The starting design is a 117-residue nanobody that sits with its CDR1 and CDR3 loops against a helix and a neighbouring strand of an AP2/ERF domain-containing protein from Bacteroidota. Every structure and binding outcome here is computed, and nothing has been measured.

Target: MEKKGRPATKPPTLKEGFYLEVRSKGSSTGVKIRRDTKAEMEFAVRQYEKSKTVTYLGEVKAGRWVDGKNAGKKT

Starting nanobody: QVQLVESGGGLVQPGGSLRLSCAASRSISILSKVGWYRQAPGKERESVASHIEGRSPEYADSVKGRFTISRDNAKNTVYLQMNSLKPEDTAVYYCTTRDFFESTDSWGQGTQVTVSS

Predicted structure:
């Protein structure tokens, strides 16, 4: 991501990929899980949802959330 | 696949209200699209309301301003609030969903709504 007047020297804060929030039932905190591909993320969802509360956060591409709960937001 | 069970249908007089519920067997926070269709006897099935995550809900022209689609993620439930009901709203109403990872919709069994004096 590049801003006018000051060159960008760092990559986006989140690596491109697919993100899931996983939270233990009854917990107010969760962890972000990343996968390289949509198929790998689907597998992760199926596994974690057996015992955890899951929220599909979305795919990150070029510093933006392109789908999922965070769709349209900048990372 | 997600399993969907509709409820809240029934008999109601014109001008009345009903709230349809659609209970999902999986977390609805993984659904990219939720929707409601209806089919009256002898007619083609038609979309009534739909909501794609991250976008505004869309409605059939015949129900705009009267029906509202919503979700409650904590209860894994999708709703259709139906106000100012008319006899032409009489139909079987079906809940539909699509998750972020599948190319086809899941469908419920339907719930009957009858609007009559």
């Amino acid at each position: 991501m590049e801003k006018k007047g000051r060159p960008a020297t760092k990559p986006p804060t989140l690596k491109e990929g697919f993100y899931l929030e996983v939270r233990s039932k009854g917990s107010s905190t969760g962890v972000k899980i990343r996968r390289d591909t949509k198929a790998e993320m689907e597998f992760a969802v199926r596994q974690y949802e057996k015992s955890k509360t899951v929220t599909y956060l979305g795919e990150v591409k070029a510093g933006r959330w392109v789908d999922g709960k965070n769709a349209g937001k900048k990372t | 696949q997600v399993q969907l069970v509709e409820s809240g249908g029934g008999l109601v007089q014109p001008g009345g209200s009903l709230r349809l519920s659609c209970a999902a067997s999986r977390s609805i926070s993984i659904l990219s699209k939720v929707g409601w269709y209806r089919q009256a006897p002898g007619k083609e099935r038609e979309s009534v309301a739909s909501h794609i995550e991250g976008r505004s809900p869309e409605y059939a022209d015949s129900v705009k301003g009267r029906f509202t689609i919503s979700r409650d993620n904590a209860k894994n439930t999708v709703y259709l609030q139906m106000n100012s009901l008319k006899p032409e709203d009489t139909a079987v109403y079906y809940c539909t969903t699509r998750d972020f990872f599948e190319s086809t919709d899941s469908w419920g069994q339907g719930t009957q709504v009858t609007v009559s004096s």

Numbering runs sequentially along each chain and follows no antibody scheme. In CDR3, Phe101 lies against the target's helix at Lys38, Met41, Glu42 and Val45, and reaches Tyr56 on the strand. Phe100 rests on the target's Tyr56 and Gly68, with a backbone hydrogen bond to Lys38, while Asp99 forms a salt bridge with the target's Arg46. In CDR1, Arg26 pairs with the target's Glu49 but also lies against the like-charged Arg46. Ser29 hydrogen-bonds to the backbone of the target's Val54, and Ile30 touches its Val45.

The first trial, Arg26Gly/Ser27Gly, is predicted to bind worse than the start. The Arg26 side chain that paired with the target's Glu49 is gone, as is the Ser27 side chain near its Val54, and the variant finds no reliable pose. Adjacent glycines may also make CDR1 too flexible.

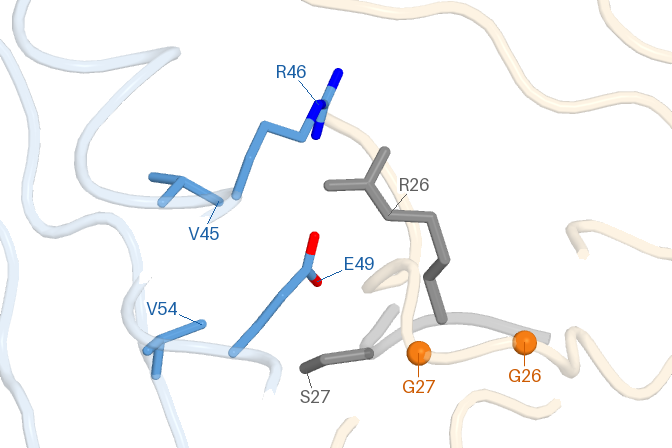
Arg26Gly/Ser27Gly laid onto the earlier pose, with old side chains gray, new ones orange and the target's Val45, Arg46, Glu49 and Val54 blue. These views use one predicted model apiece and draw its polar contacts as dashes; some don't hold up in repeat predictions, and the text doesn't count them.

Arg26Tyr/Ser29Gly/Ile30Phe leaves the predicted hold looser. It removes the charge facing the target's Glu49 and the hydroxyl near its Val54, and puts a ring where isoleucine met its Val45. With no dependable pose, I can't divide the blame.

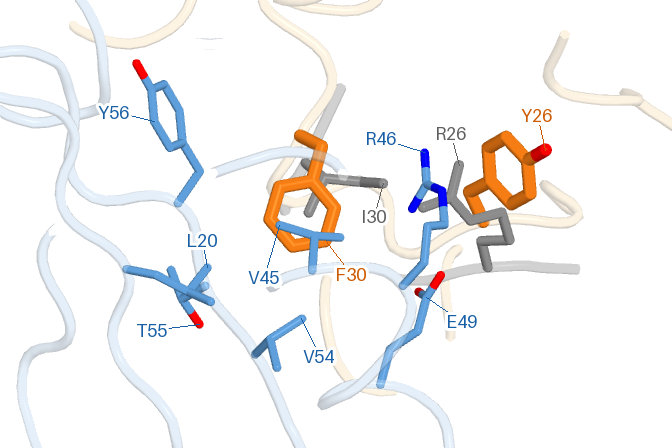
Ile30Phe and Arg26Tyr beside the target's Val45, Arg46, Glu49, Val54 and Tyr56.

For Asp99Glu/Phe101Asn, the computed outcome is negative. Glutamate keeps the charge that paired with the target's Arg46, but a small polar asparagine can hardly cover the helix as Phe101 did. I suspect that loss matters more, though the placement is too uncertain to tell.

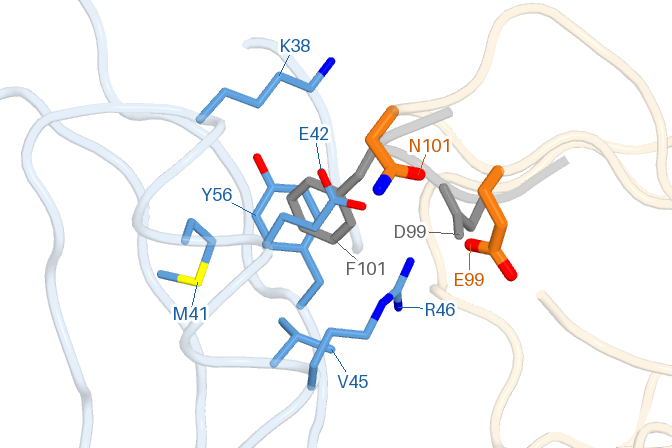
Phe101Asn and Asp99Glu on the earlier pose, by the target's Lys38, Met41, Glu42, Val45 and Arg46.

With Glu53Val/Asp99Arg/Phe100Tyr, we'd expect stronger binding than the start's. Reversing the charge at 99 moves its salt bridge from the target's Arg46 to Glu49, and the binder's Arg26 no longer crowds Arg46. Tyr100 stays on the target's Tyr56 and Gly68 but loses the backbone bond to Lys38. Val53 in CDR2, like the glutamate before it, only grazes the target's Gly68 and Lys69. The rearranged charges may help, but no swap is isolated. All three carry forward in the best design so far.

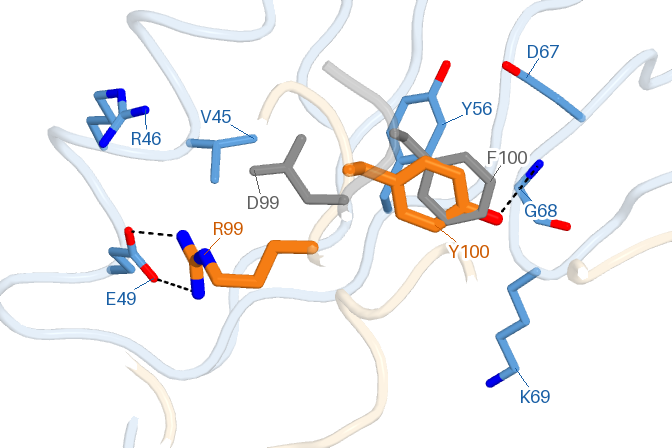
Phe100Tyr and Asp99Arg with the target's Arg46, Glu49, Tyr56 and Gly68.

Tyr100Asn/Phe101Tyr/Glu102Asp is predicted to bind far worse than the best design so far, and its pose is unresolved. It takes a ring off the target's Tyr56, adds a hydroxyl to the ring near its Met41, and shortens the acid that was pairing with its Arg46. Any of these could unseat CDR3.

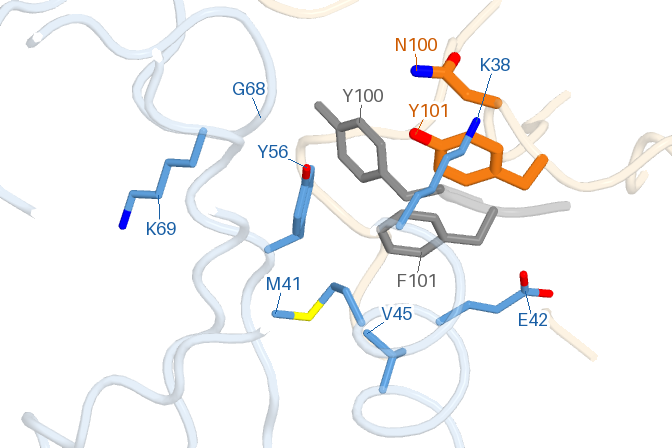
Phe101Tyr and Tyr100Asn on the earlier pose, near the target's Met41, Val45, Tyr56 and Gly68.

Ser29Arg/Tyr100Glu loosens the modelled hold greatly. Ser29 was tucked against the target's Val54 backbone and Thr55, where arginine may not fit, and glutamate puts a charge where a ring covered the target's Tyr56. No convincing complex emerges.

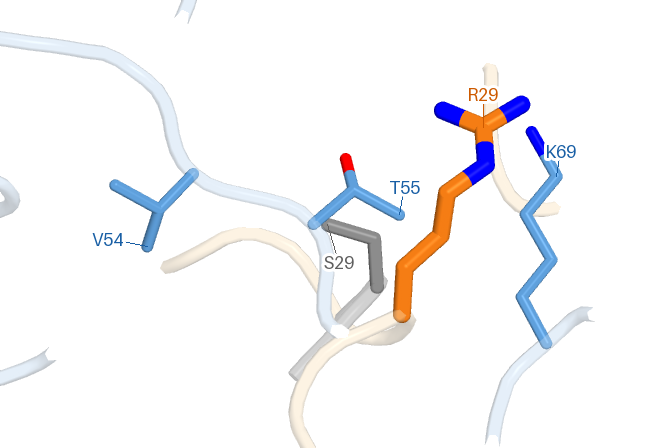
Ser29Arg on the earlier pose, beside the target's Val54, Thr55 and Lys69.

Ser32Ile on its own computes as a loss. Ser32, in CDR1, has no consistent contact with the target, and the variant cannot be placed reliably, so the contacts offer no explanation.

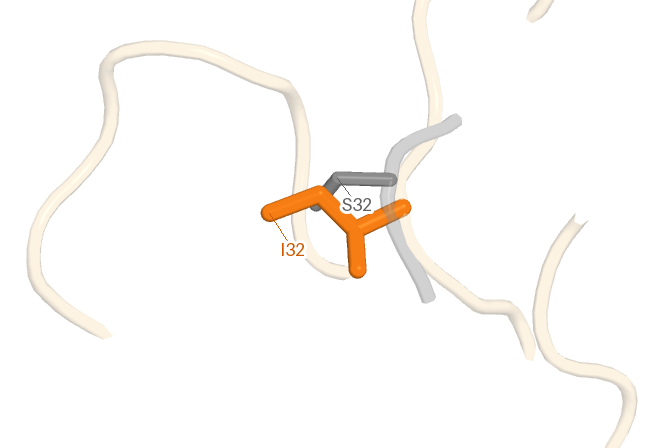
Ser32Ile, with no target residue close enough to draw.

For Arg98Gln, we'd expect weaker binding than the best design so far. Arg98 makes no lasting target contact either, yet the pose becomes uncertain without it. It may support the shape of CDR3, but that is a guess.

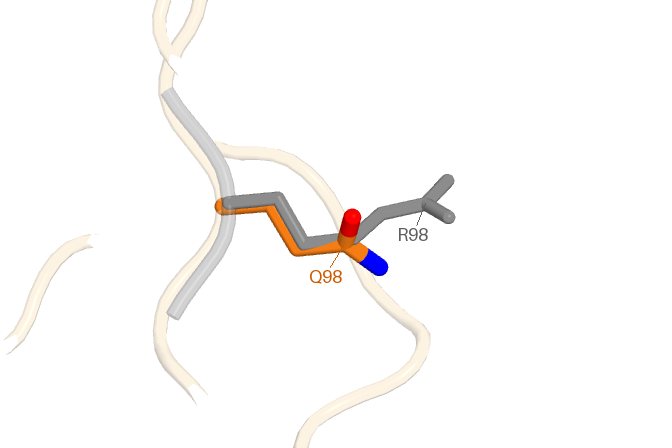
Arg98Gln, with no target residue within drawing range.

Ser32Ile/Tyr100Phe is predicted to bind better than the best design so far. Ile32 now leans on the target's Tyr56. Without the hydroxyl, the ring at 100 trades the target's Gly68 for Lys38, Met41 and Val45 while keeping Tyr56. The binder's Phe101 gives up Met41 and Tyr56, and Arg99 loses its bridge to the target's Glu49. Since Ser32Ile alone was a predicted loss, I infer that the gain needs Phe100, whose nonpolar ring can settle between helix and strand, perhaps making room for the isoleucine. Both swaps stay.

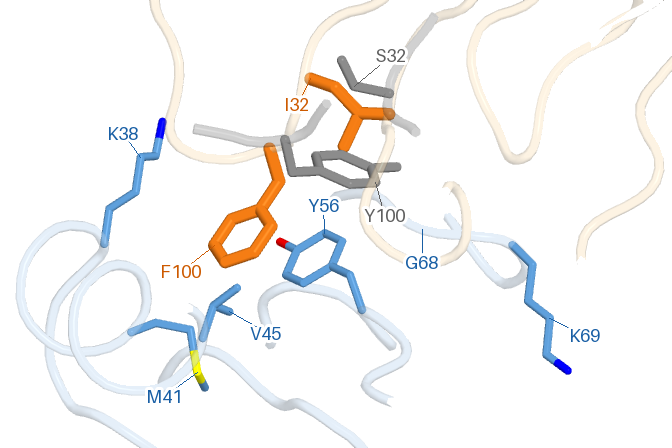
Tyr100Phe and Ser32Ile with the target's Lys38, Met41, Val45 and Tyr56.

Ser29Leu/Val53Gln/Phe101Asn leaves the predicted hold much looser, without a trustworthy pose. Ser29 had been lying on the target's Thr55, its backbone bonded to that of Tyr56. Val53 had settled on the target's Gly68 and Lys69, and Phe101 covered its Lys38, Glu42 and Val45. The trial disturbs strand, loop and helix contacts at once.

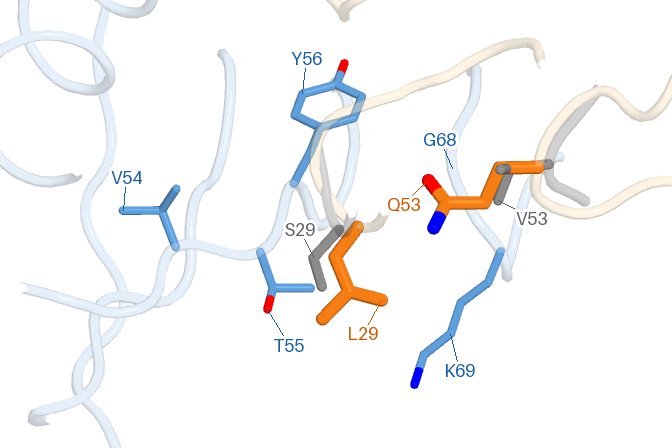
Ser29Leu and Val53Gln on the earlier pose, by the target's Val54, Thr55, Tyr56, Gly68 and Lys69.

The computed outcome for Ser27Val/Gly54Leu/Phe101His is strongly negative. The binder's Ser27 only brushed the target's Val54, and its Gly54 the target's Gly68 and Lys69, so both swaps add bulk at the rim. Histidine offers the helix a smaller, more polar ring than Phe101. No pose is firm enough to separate these effects.

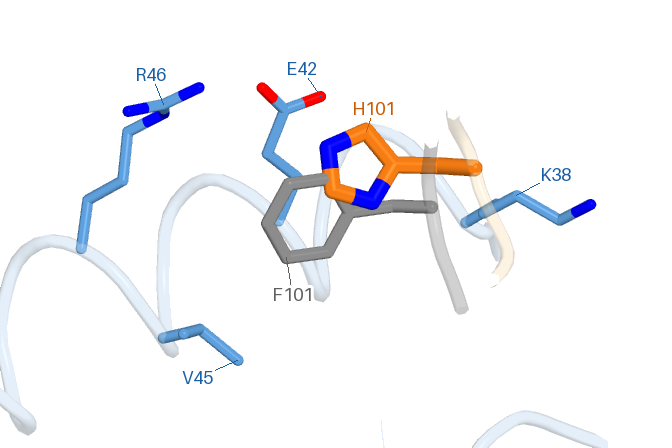
Phe101His on the earlier pose, against the target's Lys38, Glu42, Val45 and Arg46.

With Val53Tyr/Phe100Lys, we'd expect much weaker binding. Lysine brings a positive charge to the patch Phe100 filled, among the target's Met41, Val45 and Tyr56 and beside its Lys38. Tyrosine may also be too large where Val53 met the target's loop. The variant has no settled position.

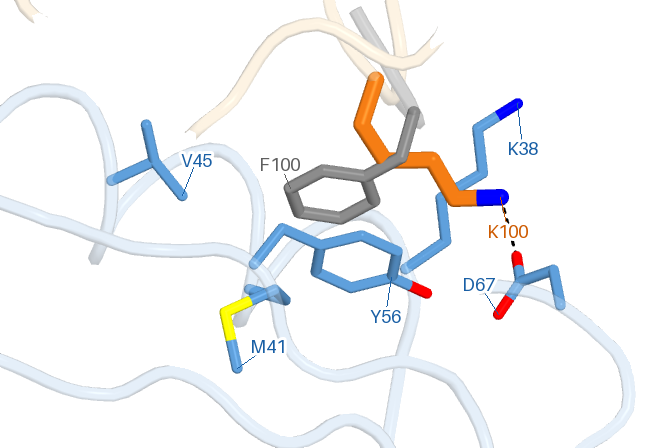
Phe100Lys among the target's Lys38, Met41, Val45, Tyr56 and Asp67.

Ser29Met/Phe100Thr is predicted to bind far worse than the best design so far. Threonine is probably too short to span helix and strand as Phe100 did, and methionine may crowd the close approach to the target's Thr55 and Tyr56. Again the docking is unreliable.

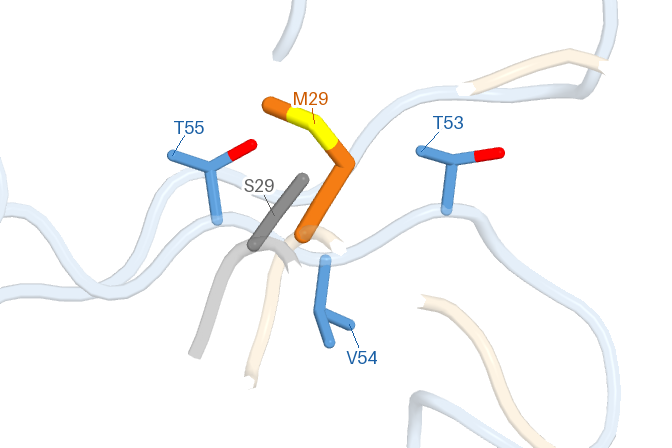
Ser29Met next to the target's Thr53, Val54 and Thr55.

Val53Phe leaves the modelled hold far looser. Valine sat snugly on the target's Gly68 and Lys69, whereas the ring only skims Gly68 and Ala71. The binder's Phe100 leaves the target's Val45 and picks up Phe18, and Ile30 comes off the target's Val54. Arg99 regains the target's Glu49 and clears Arg46, but that does not compensate. A bulky residue here seems to shift the whole binder.

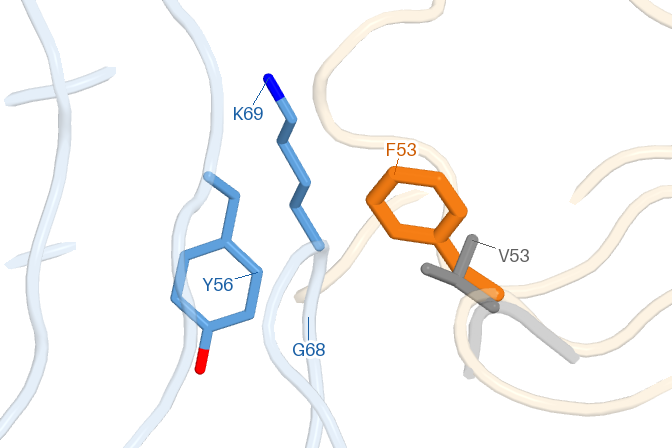
Val53Phe by the target's Tyr56, Gly68 and Lys69.

Phe100Gly computes as negative for binding. The ring's packing on the target's Lys38, Met41, Val45 and Tyr56 gives way to glancing contact with Tyr56 and Asp67. The binder's Phe101 picks up the target's Met41 and Arg99 pairs with Glu42, while Arg26 again approaches the like-charged Arg46. This single swap is the cleanest evidence that the ring at 100 matters.

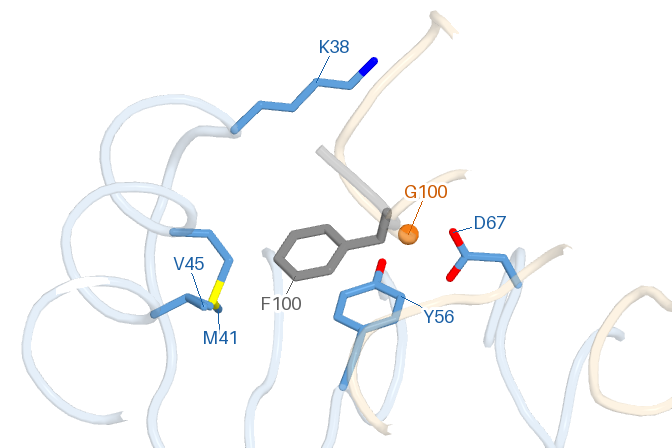
Phe100Gly with the target's Lys38, Met41, Val45, Tyr56 and Asp67.

For Ile30Thr, we'd expect stronger binding than the best design so far. Isoleucine touched the target's Val54, Thr55 and Tyr56, and threonine keeps only Val54. However, the binder's Ser27 gains a hydrogen bond to that valine's backbone, and Arg99 recovers its bridge to the target's Glu49. A smaller, still branched side chain may let CDR1 seat better on the strand. Thr30 is kept.

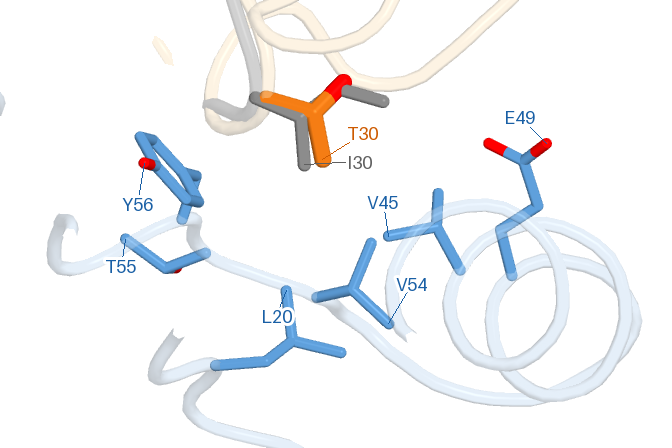
Ile30Thr near the target's Val45, Glu49, Val54, Thr55 and Tyr56.

Leu31Ser/Val34Tyr is predicted to improve on the best design so far. Neither position contacts the target consistently, before or after, but the hydrogen bond to the target's Val54 backbone passes from the binder's Ser27 to Ser29. The effect is presumably indirect, through the shape of CDR1, and can't be assigned to either swap. Both carry forward.

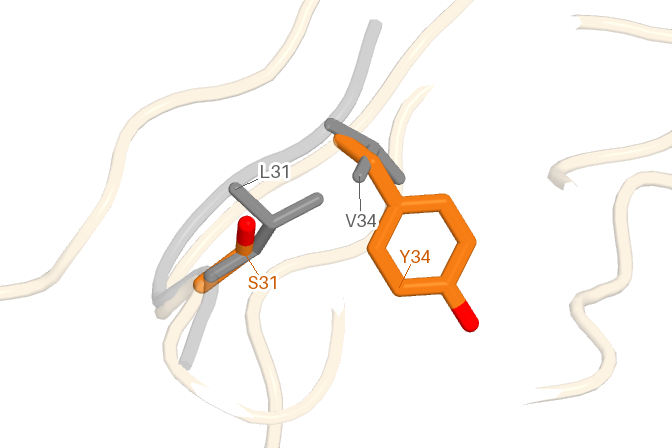
Leu31Ser and Val34Tyr, with no target residue near enough to show.

Ile52Ser leaves the predicted hold looser. Neither side chain engages the target, so the contacts don't account for it. Isoleucine may help brace CDR2 next to the binder's Val53.

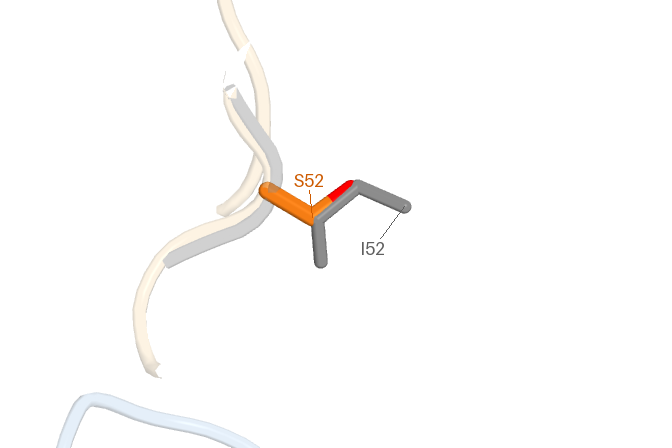
Ile52Ser, with no target residue close enough to appear.

The computed outcome for Thr30Ser is negative. In the best design so far, Thr30 nestles against the target's Val45, Val54 and Tyr56, whereas serine hardly reaches the latter two. New contacts from the binder's Ser27, Ser29 and Phe100, to the target's Val54, Thr55 and Phe18 respectively, don't make up for it. Threonine's methyl group seems to supply useful packing at a site where isoleucine may be too bulky.

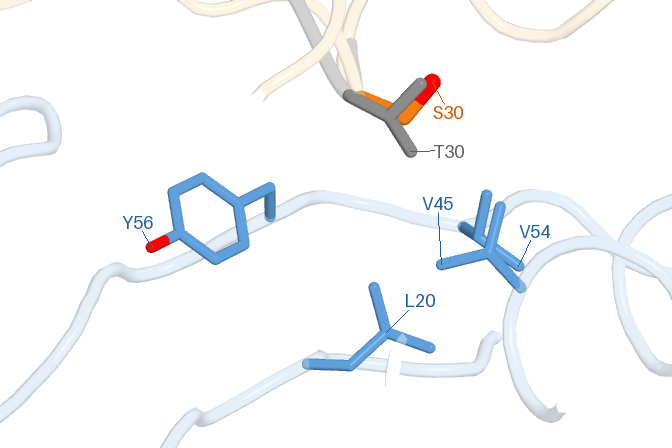
Thr30Ser with the target's Leu20, Val45, Val54 and Tyr56.

The best design overall is therefore the one reached with Leu31Ser/Val34Tyr. It carries Ile30Thr/Leu31Ser/Ser32Ile/Val34Tyr/Glu53Val/Asp99Arg relative to the start, with position 100 back to phenylalanine. It is predicted to bind far better than the start, through a confidently modelled interface.

Final nanobody: QVQLVESGGGLVQPGGSLRLSCAASRSISTSIKYGWYRQAPGKERESVASHIVGRSPEYADSVKGRFTISRDNAKNTVYLQMNSLKPEDTAVYYCTTRRFFESTDSWGQGTQVTVSS

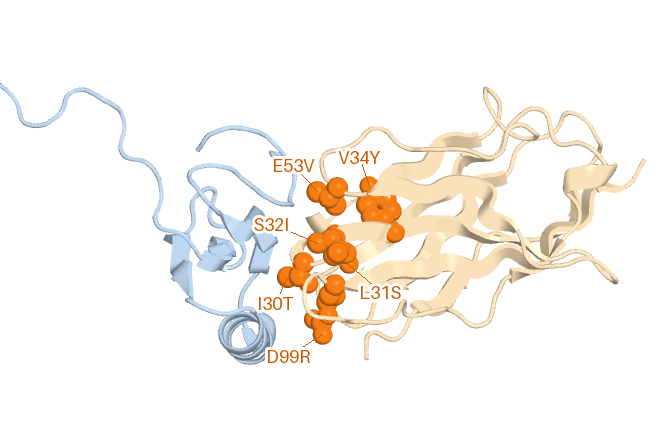
The whole final complex, with the target pale blue, the binder pale orange and the side chains that differ from the start as orange spheres.

What the predictions favor against this target is, first, a pair of nonpolar rings in CDR3. Phe100 fills the patch formed by the target's Lys38, Met41, Val45 and Tyr56, and Phe101 lies along its helix on Lys38, Glu42, Val45 and Arg46. Every variant with a small or charged residue at 100 is predicted to fare worse, as is every replacement of Phe101, though the latter always came with other swaps.

Along the target's strand, the predictions favor compact CDR1 side chains. Ser29 hydrogen-bonds to the target's Val54 backbone and pairs main chain to main chain with Tyr56, and threonine suits position 30 better than isoleucine or serine. Ile32 adds packing on the target's Tyr56, but appears in a gain only alongside Phe100. In CDR2, position 53 does well with a small hydrophobe such as valine against the target's Gly68 and Lys69, and poorly with a ring.

The favored design also presents Arg26 and Arg99 to the target's Glu49, tolerating the nearby Arg46, though a salt bridge does not rescue poor packing. The things to avoid are losing the CDR3 rings, adding bulk at 29 or 53, and assuming that residues without target contacts, such as the binder's Ile52 and Arg98, are free to change.